# A minibinder interface on Killer protein

A methionine at the very start of the chain marks this site on Killer protein, a target from Enterobacteriaceae. The site also takes in a hydrophobic run of one phenylalanine and two leucines, along with acidic side chains and exposed backbone. The binder is a 65-residue minibinder that meets it with two helices. All structures and binding effects here are computed, and only experiments could confirm them.

Target sequence: MIMNFRHKGLRDLFLLGKTSGVIPTQVKRLRHRLAVIDAACCLADIDMPGYRLHPLSGDRDGIWAISVSGNWRITFEFVNGDAYILDYEDYH

Starting binder: SKEERVARAASRFLIRVERFSLAYNRYKDNKKKFSKGEKSDATENIGYKAGAVVKAYDALMEALQ

This is the structural model for those sequences.
């Protein structure tokens, strides 16, 4: 279950359905990816085709990422079936 | 313990219900102002929240067994 967010636009999209804080062309992808993370009981449940689920490393150890579009990704911590500190970032 | 599993499942169920209620009330309060695309997005979001409530209810019932 998604427990909390770092990114306000993602939080508003997930909780309220407000699209103003995210890129309009990504709304359907974001909503579907958030639904998958929210329904997940384990990390394997998030390992969907095209998501490229992978851990981050170094000083971002313990953080997971899935791709949305281009360089855009959702990052989160995942502990005991729950997702924390969801963020939305453009990585290079 | 069973008590801990029931408490966890009940807490998760209540969170799911709260999120569904928020999504539904936003749609209800704003639907006349929404475009076709905004209505479609809002109803899809309600659908995801409703599915989550049903799954959480089933998990709570299983824990109570």
């Amino acid at each position: 279950m998604i427990m909390n967010f770092r990114h306000k636009g993602l939080r508003d999209l997930f909780l309220l359905g407000k699209t103003s804080g995210v890129i309009p062309t990504q709304v359907k992808r974001l909503r579907h990816r958030l639904a998958v993370i929210d329904a997940a009981c384990c990390l394997a449940d998030i390992d969907m085709p095209g998501y490229r689920l992978h851990p981050l490393s170094g000083d971002r150890d313990g953080i997971w990422a899935i791709s949305v579009s281009g360089n855009w990704r959702i990052t989160f911590e995942f502990v005991n079936g729950d997702a924390y500190i969801l963020d939305y970032e453009d990585y290079h | 313990s069973k008590e801990e599993r029931v408490a966890r499942a009940a807490s998760r169920f209540l969170i799911r219900v709260e999120r569904f209620s928020l999504a539904y009330n936003r749609y209800k309060d704003n639907k006349k102002k929404f475009s076709k695309g905004e209505k479609s997005d809002a109803t899809e979001n309600i659908g995801y929240k409703a599915g989550a409530v049903v799954k959480a209810y089933d998990a709570l019932m299983e824990a109570l067994q």

On the binder's first helix, R12, I15 and R16 rest against target M1, while R19, L22 and R26 follow the target's stretch from F14 to K18. Binder R8 and R12 pair with target D82, and binder R16 and R19 with target D38. On the second helix, D41, E44 and Y48 gather around target R31, while N45 and K49 reach target G17 and F14, respectively.

Each variant is built on, and compared with, the best design so far, called the working design.

## The first helix at target M1 and D38

R19T is predicted to be strongly unfavorable for binding. Binder R19 hydrogen bonds to the backbone of target I2, lies against target F14 and L15, and forms a salt bridge with target D38. Threonine only grazes F14 and L15, so its short, branched side chain seems unable to fill this space. The starting binder remains the working design.

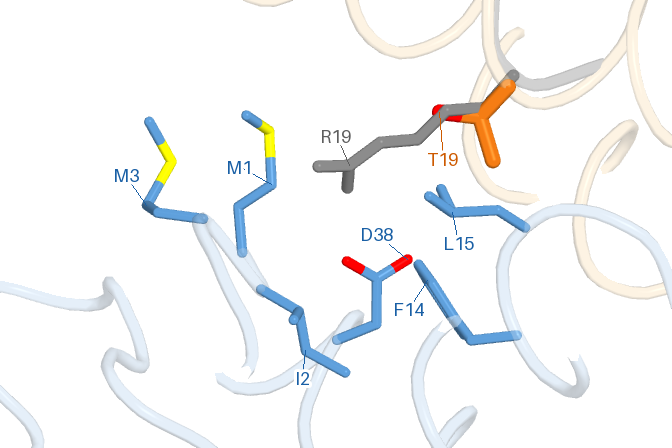
Binder edit R19T, with the old side chain in gray, the new one in orange, and target M1, I2, M3, F14, L15 and D38 in blue. Each close-up shows one of several predicted models, with close polar atoms joined by dashes; the description keeps to bonds found in a majority of the models.

Grafting E4Q and R16K onto the working design improves its predicted grip on the target. Binder position 4 has no lasting target contact with either side chain. K16, like the arginine before it, touches target M1 and engages both the backbone and the charge of target D38. Elsewhere, binder D41 gains a backbone hydrogen bond with target R31. These contacts do not show which edit helps, and both are carried forward.

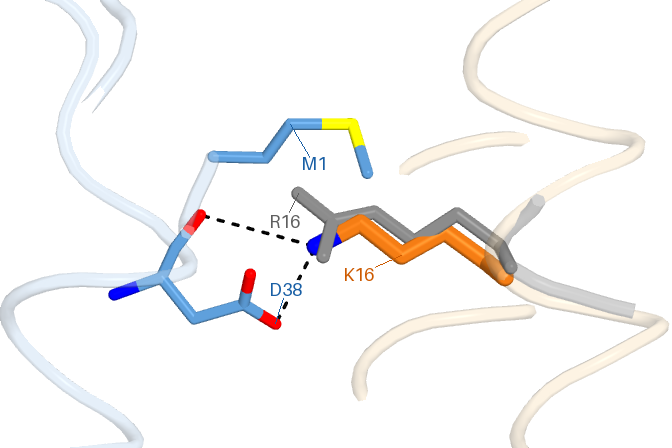
Binder edit R16K beside target M1 and D38.

The K16A variant's affinity is estimated to be close to that of the working design. Alanine gives up the bonds to target D38 and only brushes target M1. Binder D41 loses its hydrogen bond with target R31, while binder K55 gains one to the backbone of target A39, which may compensate. A positive charge at position 16 appears dispensable, but with nothing gained, K16 stays.

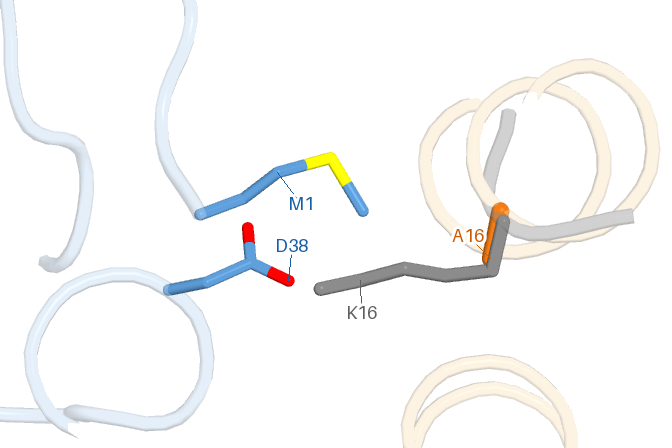
Binder edit K16A beside target M1 and D38.

R19H probably makes little difference to binding. Histidine stays against target L15 but lacks arginine's contacts with target I2, F14 and D38. Other contacts shift too: binder R26 moves from target L16 toward G17 and the like-charged R31, binder N45 gains a hydrogen bond to target R31, and binder R8 and D41 lose hydrogen bonds. This rearrangement may offset the local losses. The working design keeps R19.

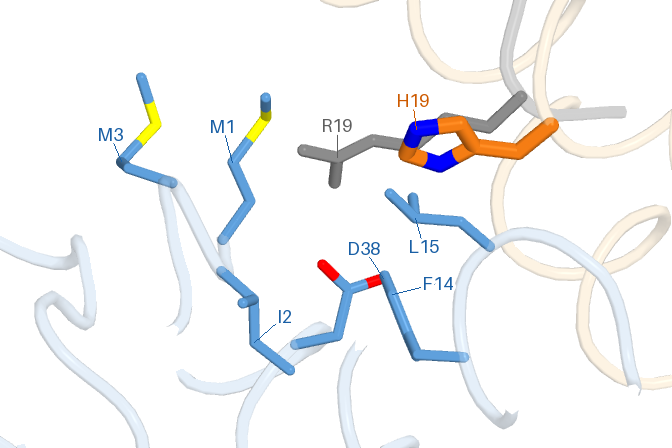
Binder edit R19H among target M1, I2, M3, F14, L15 and D38.

## Around target N80, R31 and the I2 backbone

Carrying R8E and Y48F, the binder is predicted to bind less well than the working design. Glutamate loses binder R8's hydrogen bond to the backbone of target N80 and brings a negative charge to the region of target D82. Binder F48 keeps tyrosine's packing against target R31, H32 and A35. The visible loss is at position 8, although this pair cannot separate the two edits. Neither is kept.

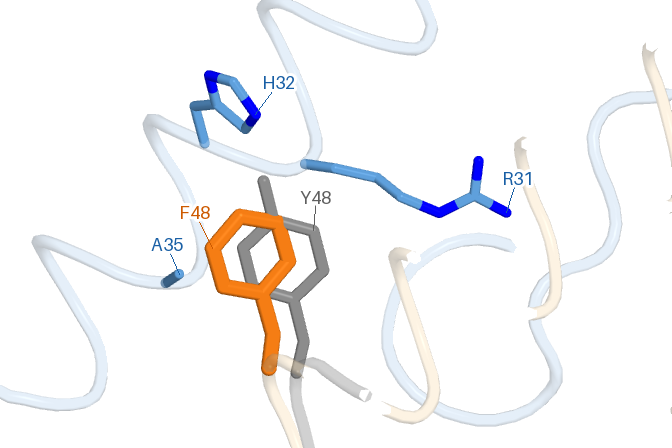
Binder edit Y48F against target R31, H32 and A35.

R19K is computed to be very unfavorable for binding. Lysine reproduces arginine's contacts with target I2, F14, L15 and D38, and binder R12 even adds a hydrogen bond to the backbone of target G81. The contacts do not explain the drop, but it suggests that length and positive charge are not enough at position 19. Arginine stays.

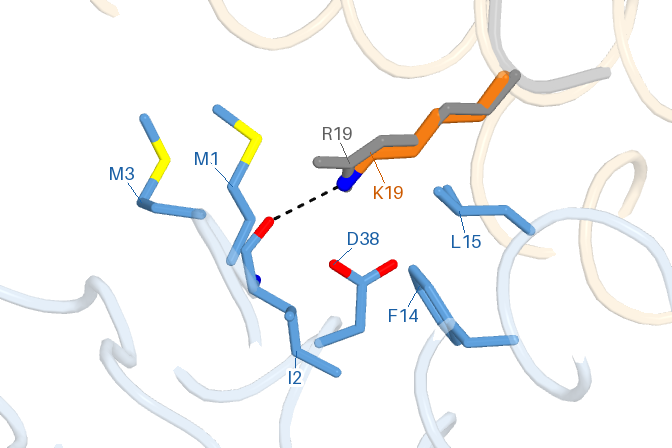
Binder edit R19K near target I2, F14, L15 and D38.

Introducing R8A into the working design loosens its modelled grip. Alanine has neither the reach nor the donor group to hydrogen bond to the backbone of target N80, and it makes no stable contact in its place. Because this edit stands alone, it supports a role for binder R8 in holding that target loop. R8 is retained.

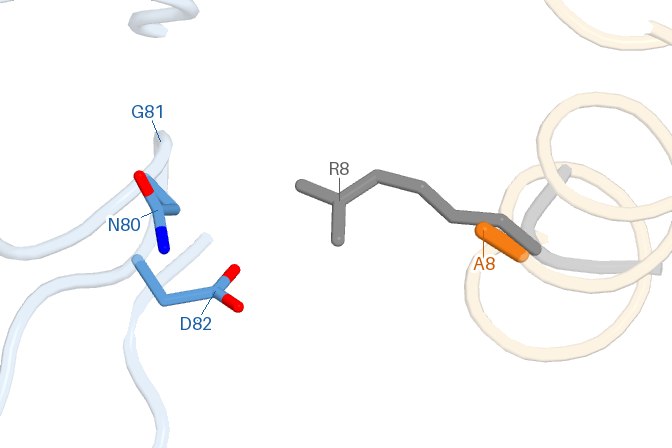
Binder edit R8A opposite target N80, G81 and D82.

The E44D variant's estimated affinity is about the same as the working design's. Binder E44 lies along target R31 and forms a salt bridge with it, whereas aspartate, one methylene shorter, hardly reaches it. That ion pair seems to add little, as is common where water competes for the charges. The edit is set aside.

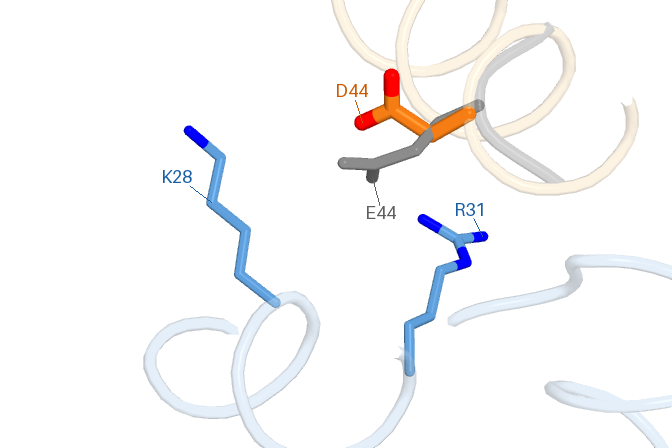
Binder edit E44D near target K28 and R31.

R19W with L22F probably impairs binding severely. In the working design, binder R19 spans target I2, F14, L15 and D38, and binder L22 sits against target L15 and L16. The variant cannot be placed reliably on the target, so its contacts are unknown. Two larger rings a helical turn apart may crowd the interface, but neither can be blamed alone. Both edits are dropped.

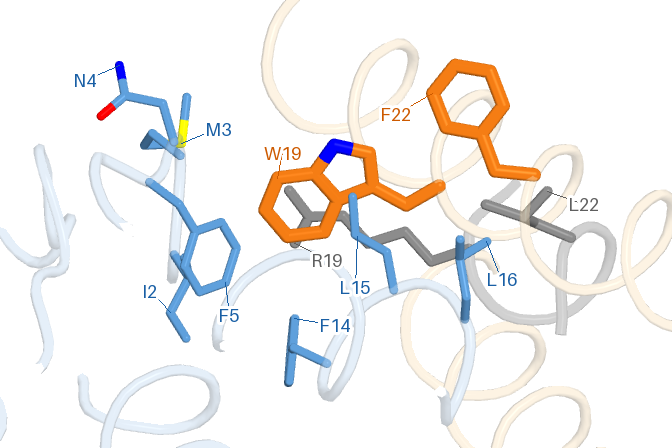
Binder edits R19W and L22F with target I2, M3, N4, F5, F14, L15 and L16.

With K16R and E44D, the binder is expected to bind more weakly than the working design. Arginine keeps lysine's contacts with target M1 and D38, but binder D44 disengages from target R31, and binder D41 loses its hydrogen bond there. Since E44D alone is roughly neutral, the return to arginine, by itself or in combination, is the likely cost. K16 and E44 remain.

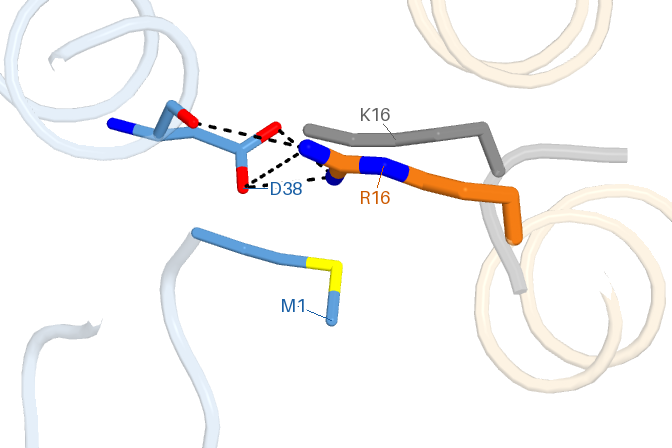
Binder edit K16R beside target M1 and D38.

R19V is predicted to be highly unfavorable for binding. No trustworthy bound arrangement emerges, so what becomes of arginine's contacts with target I2, F14, L15 and D38 is unclear. Together with threonine, valine suggests that short, beta-branched side chains suit this position poorly. The working design is unchanged.

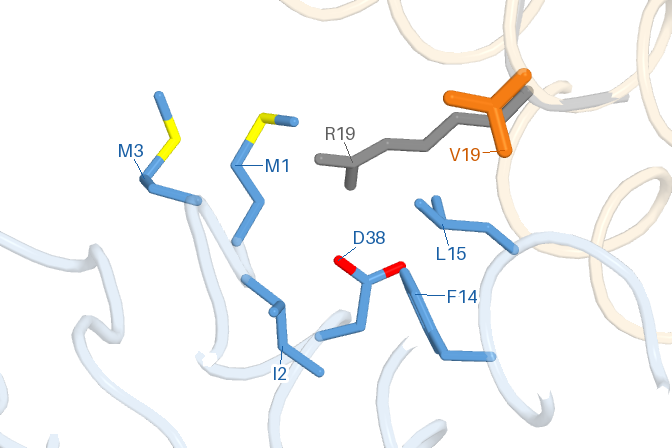
The binder's R19V variant laid onto the earlier design's pose, near target I2, F14, L15 and D38.

## The target's F14 to K18 stretch and its surroundings

Adding A23S to the working design leaves its predicted grip essentially unchanged. Binder A23 makes only glancing contact with target L15, and serine adds a hydrogen bond to that residue's backbone. The new bond may do no more than repay the cost of taking the hydroxyl out of water. A23 stays.

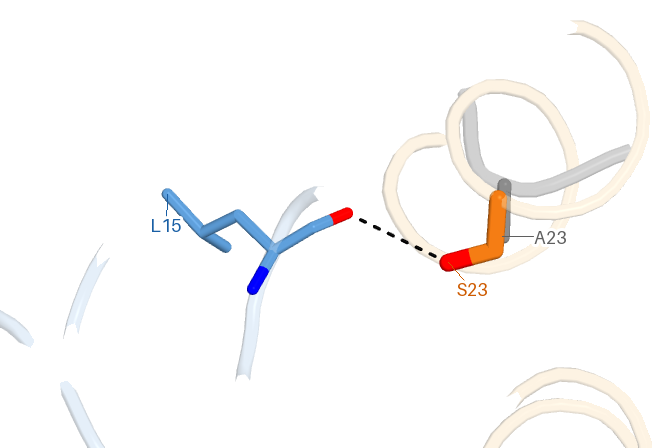
Binder edit A23S next to target L15.

The R26Y variant's affinity is estimated to be higher than that of the working design. Binder R26 hydrogen bonds to the backbone of target L16 and touches both L16 and K18, which puts its positive charge close to that target lysine. Tyrosine gives up the hydrogen bond and rests on L16. Binder N45 also gains contact with target L16 and a hydrogen bond to the backbone of target L15. A neutral ring plausibly relieves the repulsion while suiting the leucine surface. Y26 joins the working design.

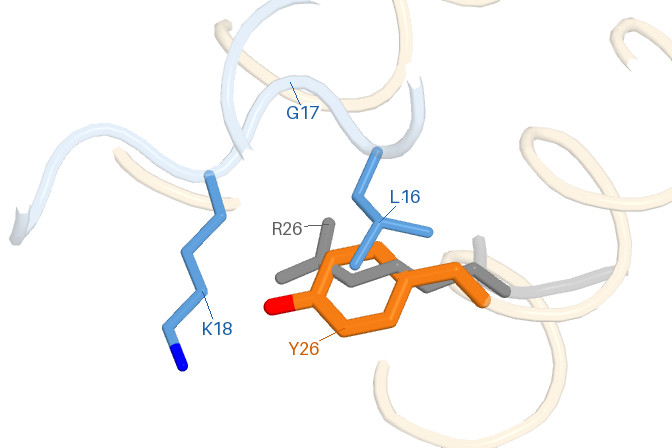
Binder edit R26Y beside target L16, G17 and K18.

G51A probably has no real effect on binding. Neither glycine nor alanine at this position in the binder's second helix holds a contact with the target. Alanine generally favors helices more than glycine does, but no benefit shows here, and G51 is kept.

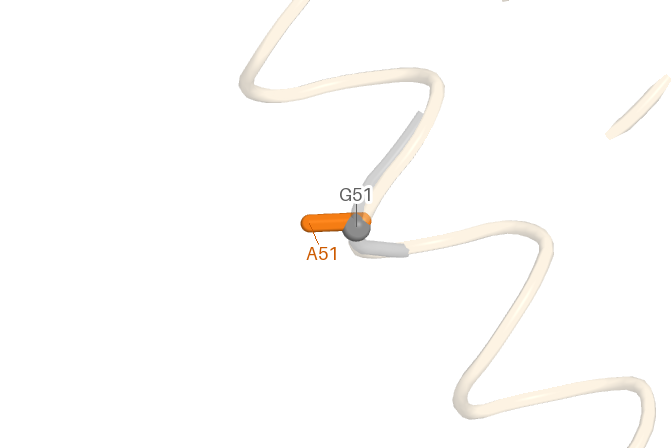
Binder edit G51A, with no target residue close enough to be drawn.

Carrying K49Q, the binder is predicted to bind better than the working design. Glutamine keeps lysine's hydrogen bond to the backbone of target F14 but no longer packs against that residue. Neighboring binder Y48 leaves target R31, settles against F14 and hydrogen bonds to target D38, while binder R19 loses its salt bridge to D38. The gain may come from the shorter, neutral donor allowing the tyrosine a better fit. Q49 is carried forward.

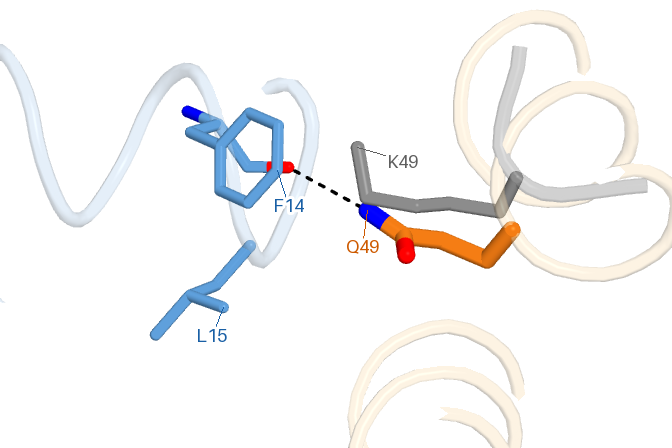
Binder edit K49Q beside target F14 and L15.

A23I with D41S is computed to be strongly unfavorable for binding. Isoleucine turns a light touch on target L15 into packing against L15 and L16. At binder position 41, contact with target T19 gives way to a hydrogen bond to the backbone of target G17. Binder N45 shifts from target L15 and L16 to L13 and R31, and binder R19 regains its salt bridge with target D38. The new contacts may come at the expense of the overall fit, though neither edit is isolated. Both are discarded.

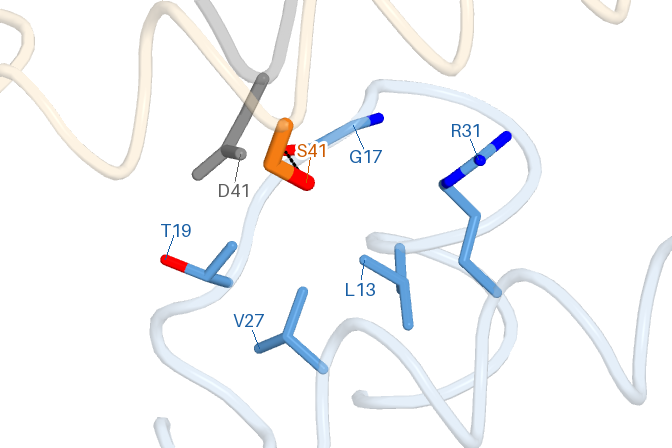
Binder edit D41S among target L13, G17, T19, V27 and R31.

## The second helix and the contact at target D82

Placing G51S in the working design leaves its modelled grip about the same. Serine, like glycine and alanine at this binder position, finds no consistent partner on the target. These small residues appear interchangeable here, and glycine remains.

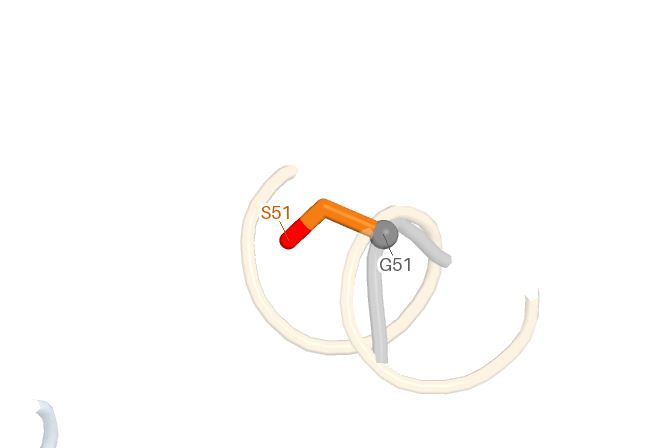
Binder edit G51S, with no target residue near enough to appear.

The R12N variant's affinity is estimated to be similar to the working design's. Asparagine loses binder R12's salt bridge with target D82 but still lies against target M1. The charge pair therefore seems optional, while the value of the methionine contact goes untested. R12 is retained.

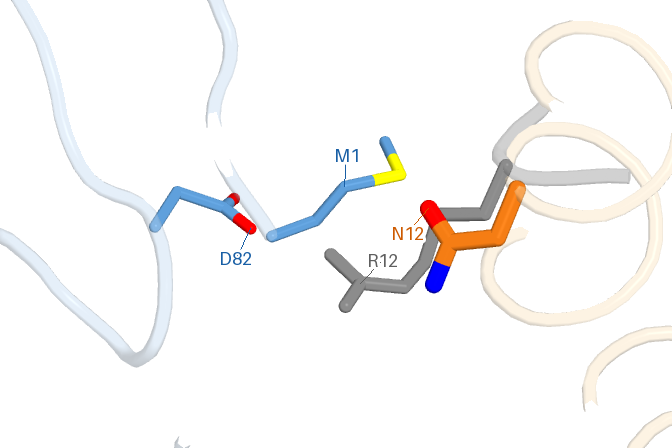
Binder edit R12N near target M1 and D82.

E44D with N45F probably impairs binding. Aspartate loses the salt bridge to target R31. Phenylalanine spreads across target F14 through G17 but cannot make binder N45's hydrogen bond to the backbone of target L15. Binder Y48 also loses its packing with target F14 and its hydrogen bond to target D38, and binder D41 leaves target T19. E44D is neutral in an earlier background, so N45F is the likelier cause, although it is not tested alone. Neither edit is kept.

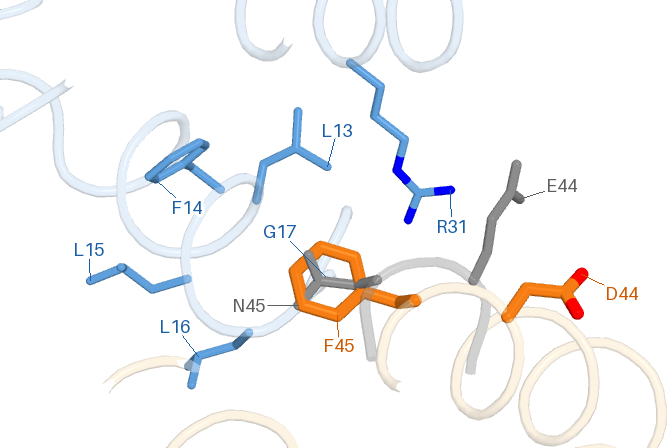
Binder edits N45F and E44D with target L13 through G17 and R31.

## The interface as a whole

The best design overall carries E4Q, R16K, R26Y and K49Q. It is predicted to bind far better than the starting binder, and its interface is modelled with confidence.

Final binder: SKEQRVARAASRFLIKVERFSLAYNYYKDNKKKFSKGEKSDATENIGYQAGAVVKAYDALMEALQ

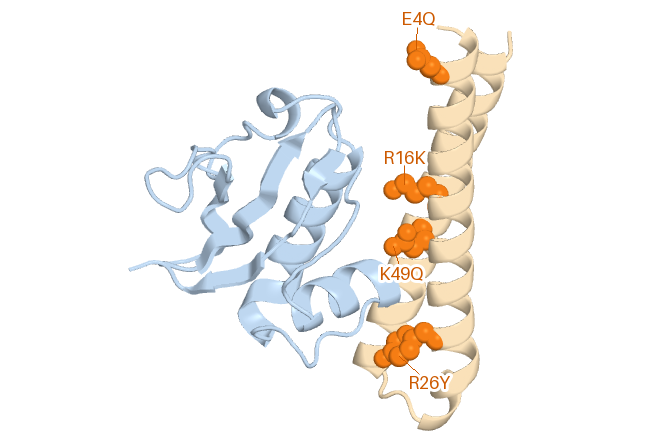
The whole final complex, with the target in pale blue, the binder in pale orange, and side chains that differ from the start as orange spheres.

On the binder's first helix, the predictions favor arginine at position 19, where it covers target F14 and L15 and reaches the backbone of target I2. Histidine is the only tolerated replacement tried, which hints that a flat, polar group matters more than charge. They also favor arginine at position 8, bonded to the backbone of target N80, and neutral tyrosine at position 26, beside target L16 and K18. Binder I15 and L22 supply hydrophobic contact with the target's M1 and leucine pair, respectively, though neither is edited alone.

On the second helix, the favored arrangement uses amide side chains, N45 and Q49, to bond to the backbone of target L15 and F14. Binder Y48 lies against target F14 and A35 and hydrogen bonds to target D38. There is more freedom elsewhere: the salt bridges from binder positions 12, 16 and 44 can each be given up singly at little predicted cost, and positions 23 and 51 accept the small residues tried.

The predictions argue against threonine, valine or lysine at binder position 19, against removing the long donor at position 8, and against arginine next to target K18. Bulkier hydrophobic residues at binder positions 19, 22, 23 and 45 also warrant caution, although each appears only in a paired edit. Overall, they favor a binder that covers the target's F14 to L16 patch without crowding it and offers hydrogen bonds to the exposed backbone alongside.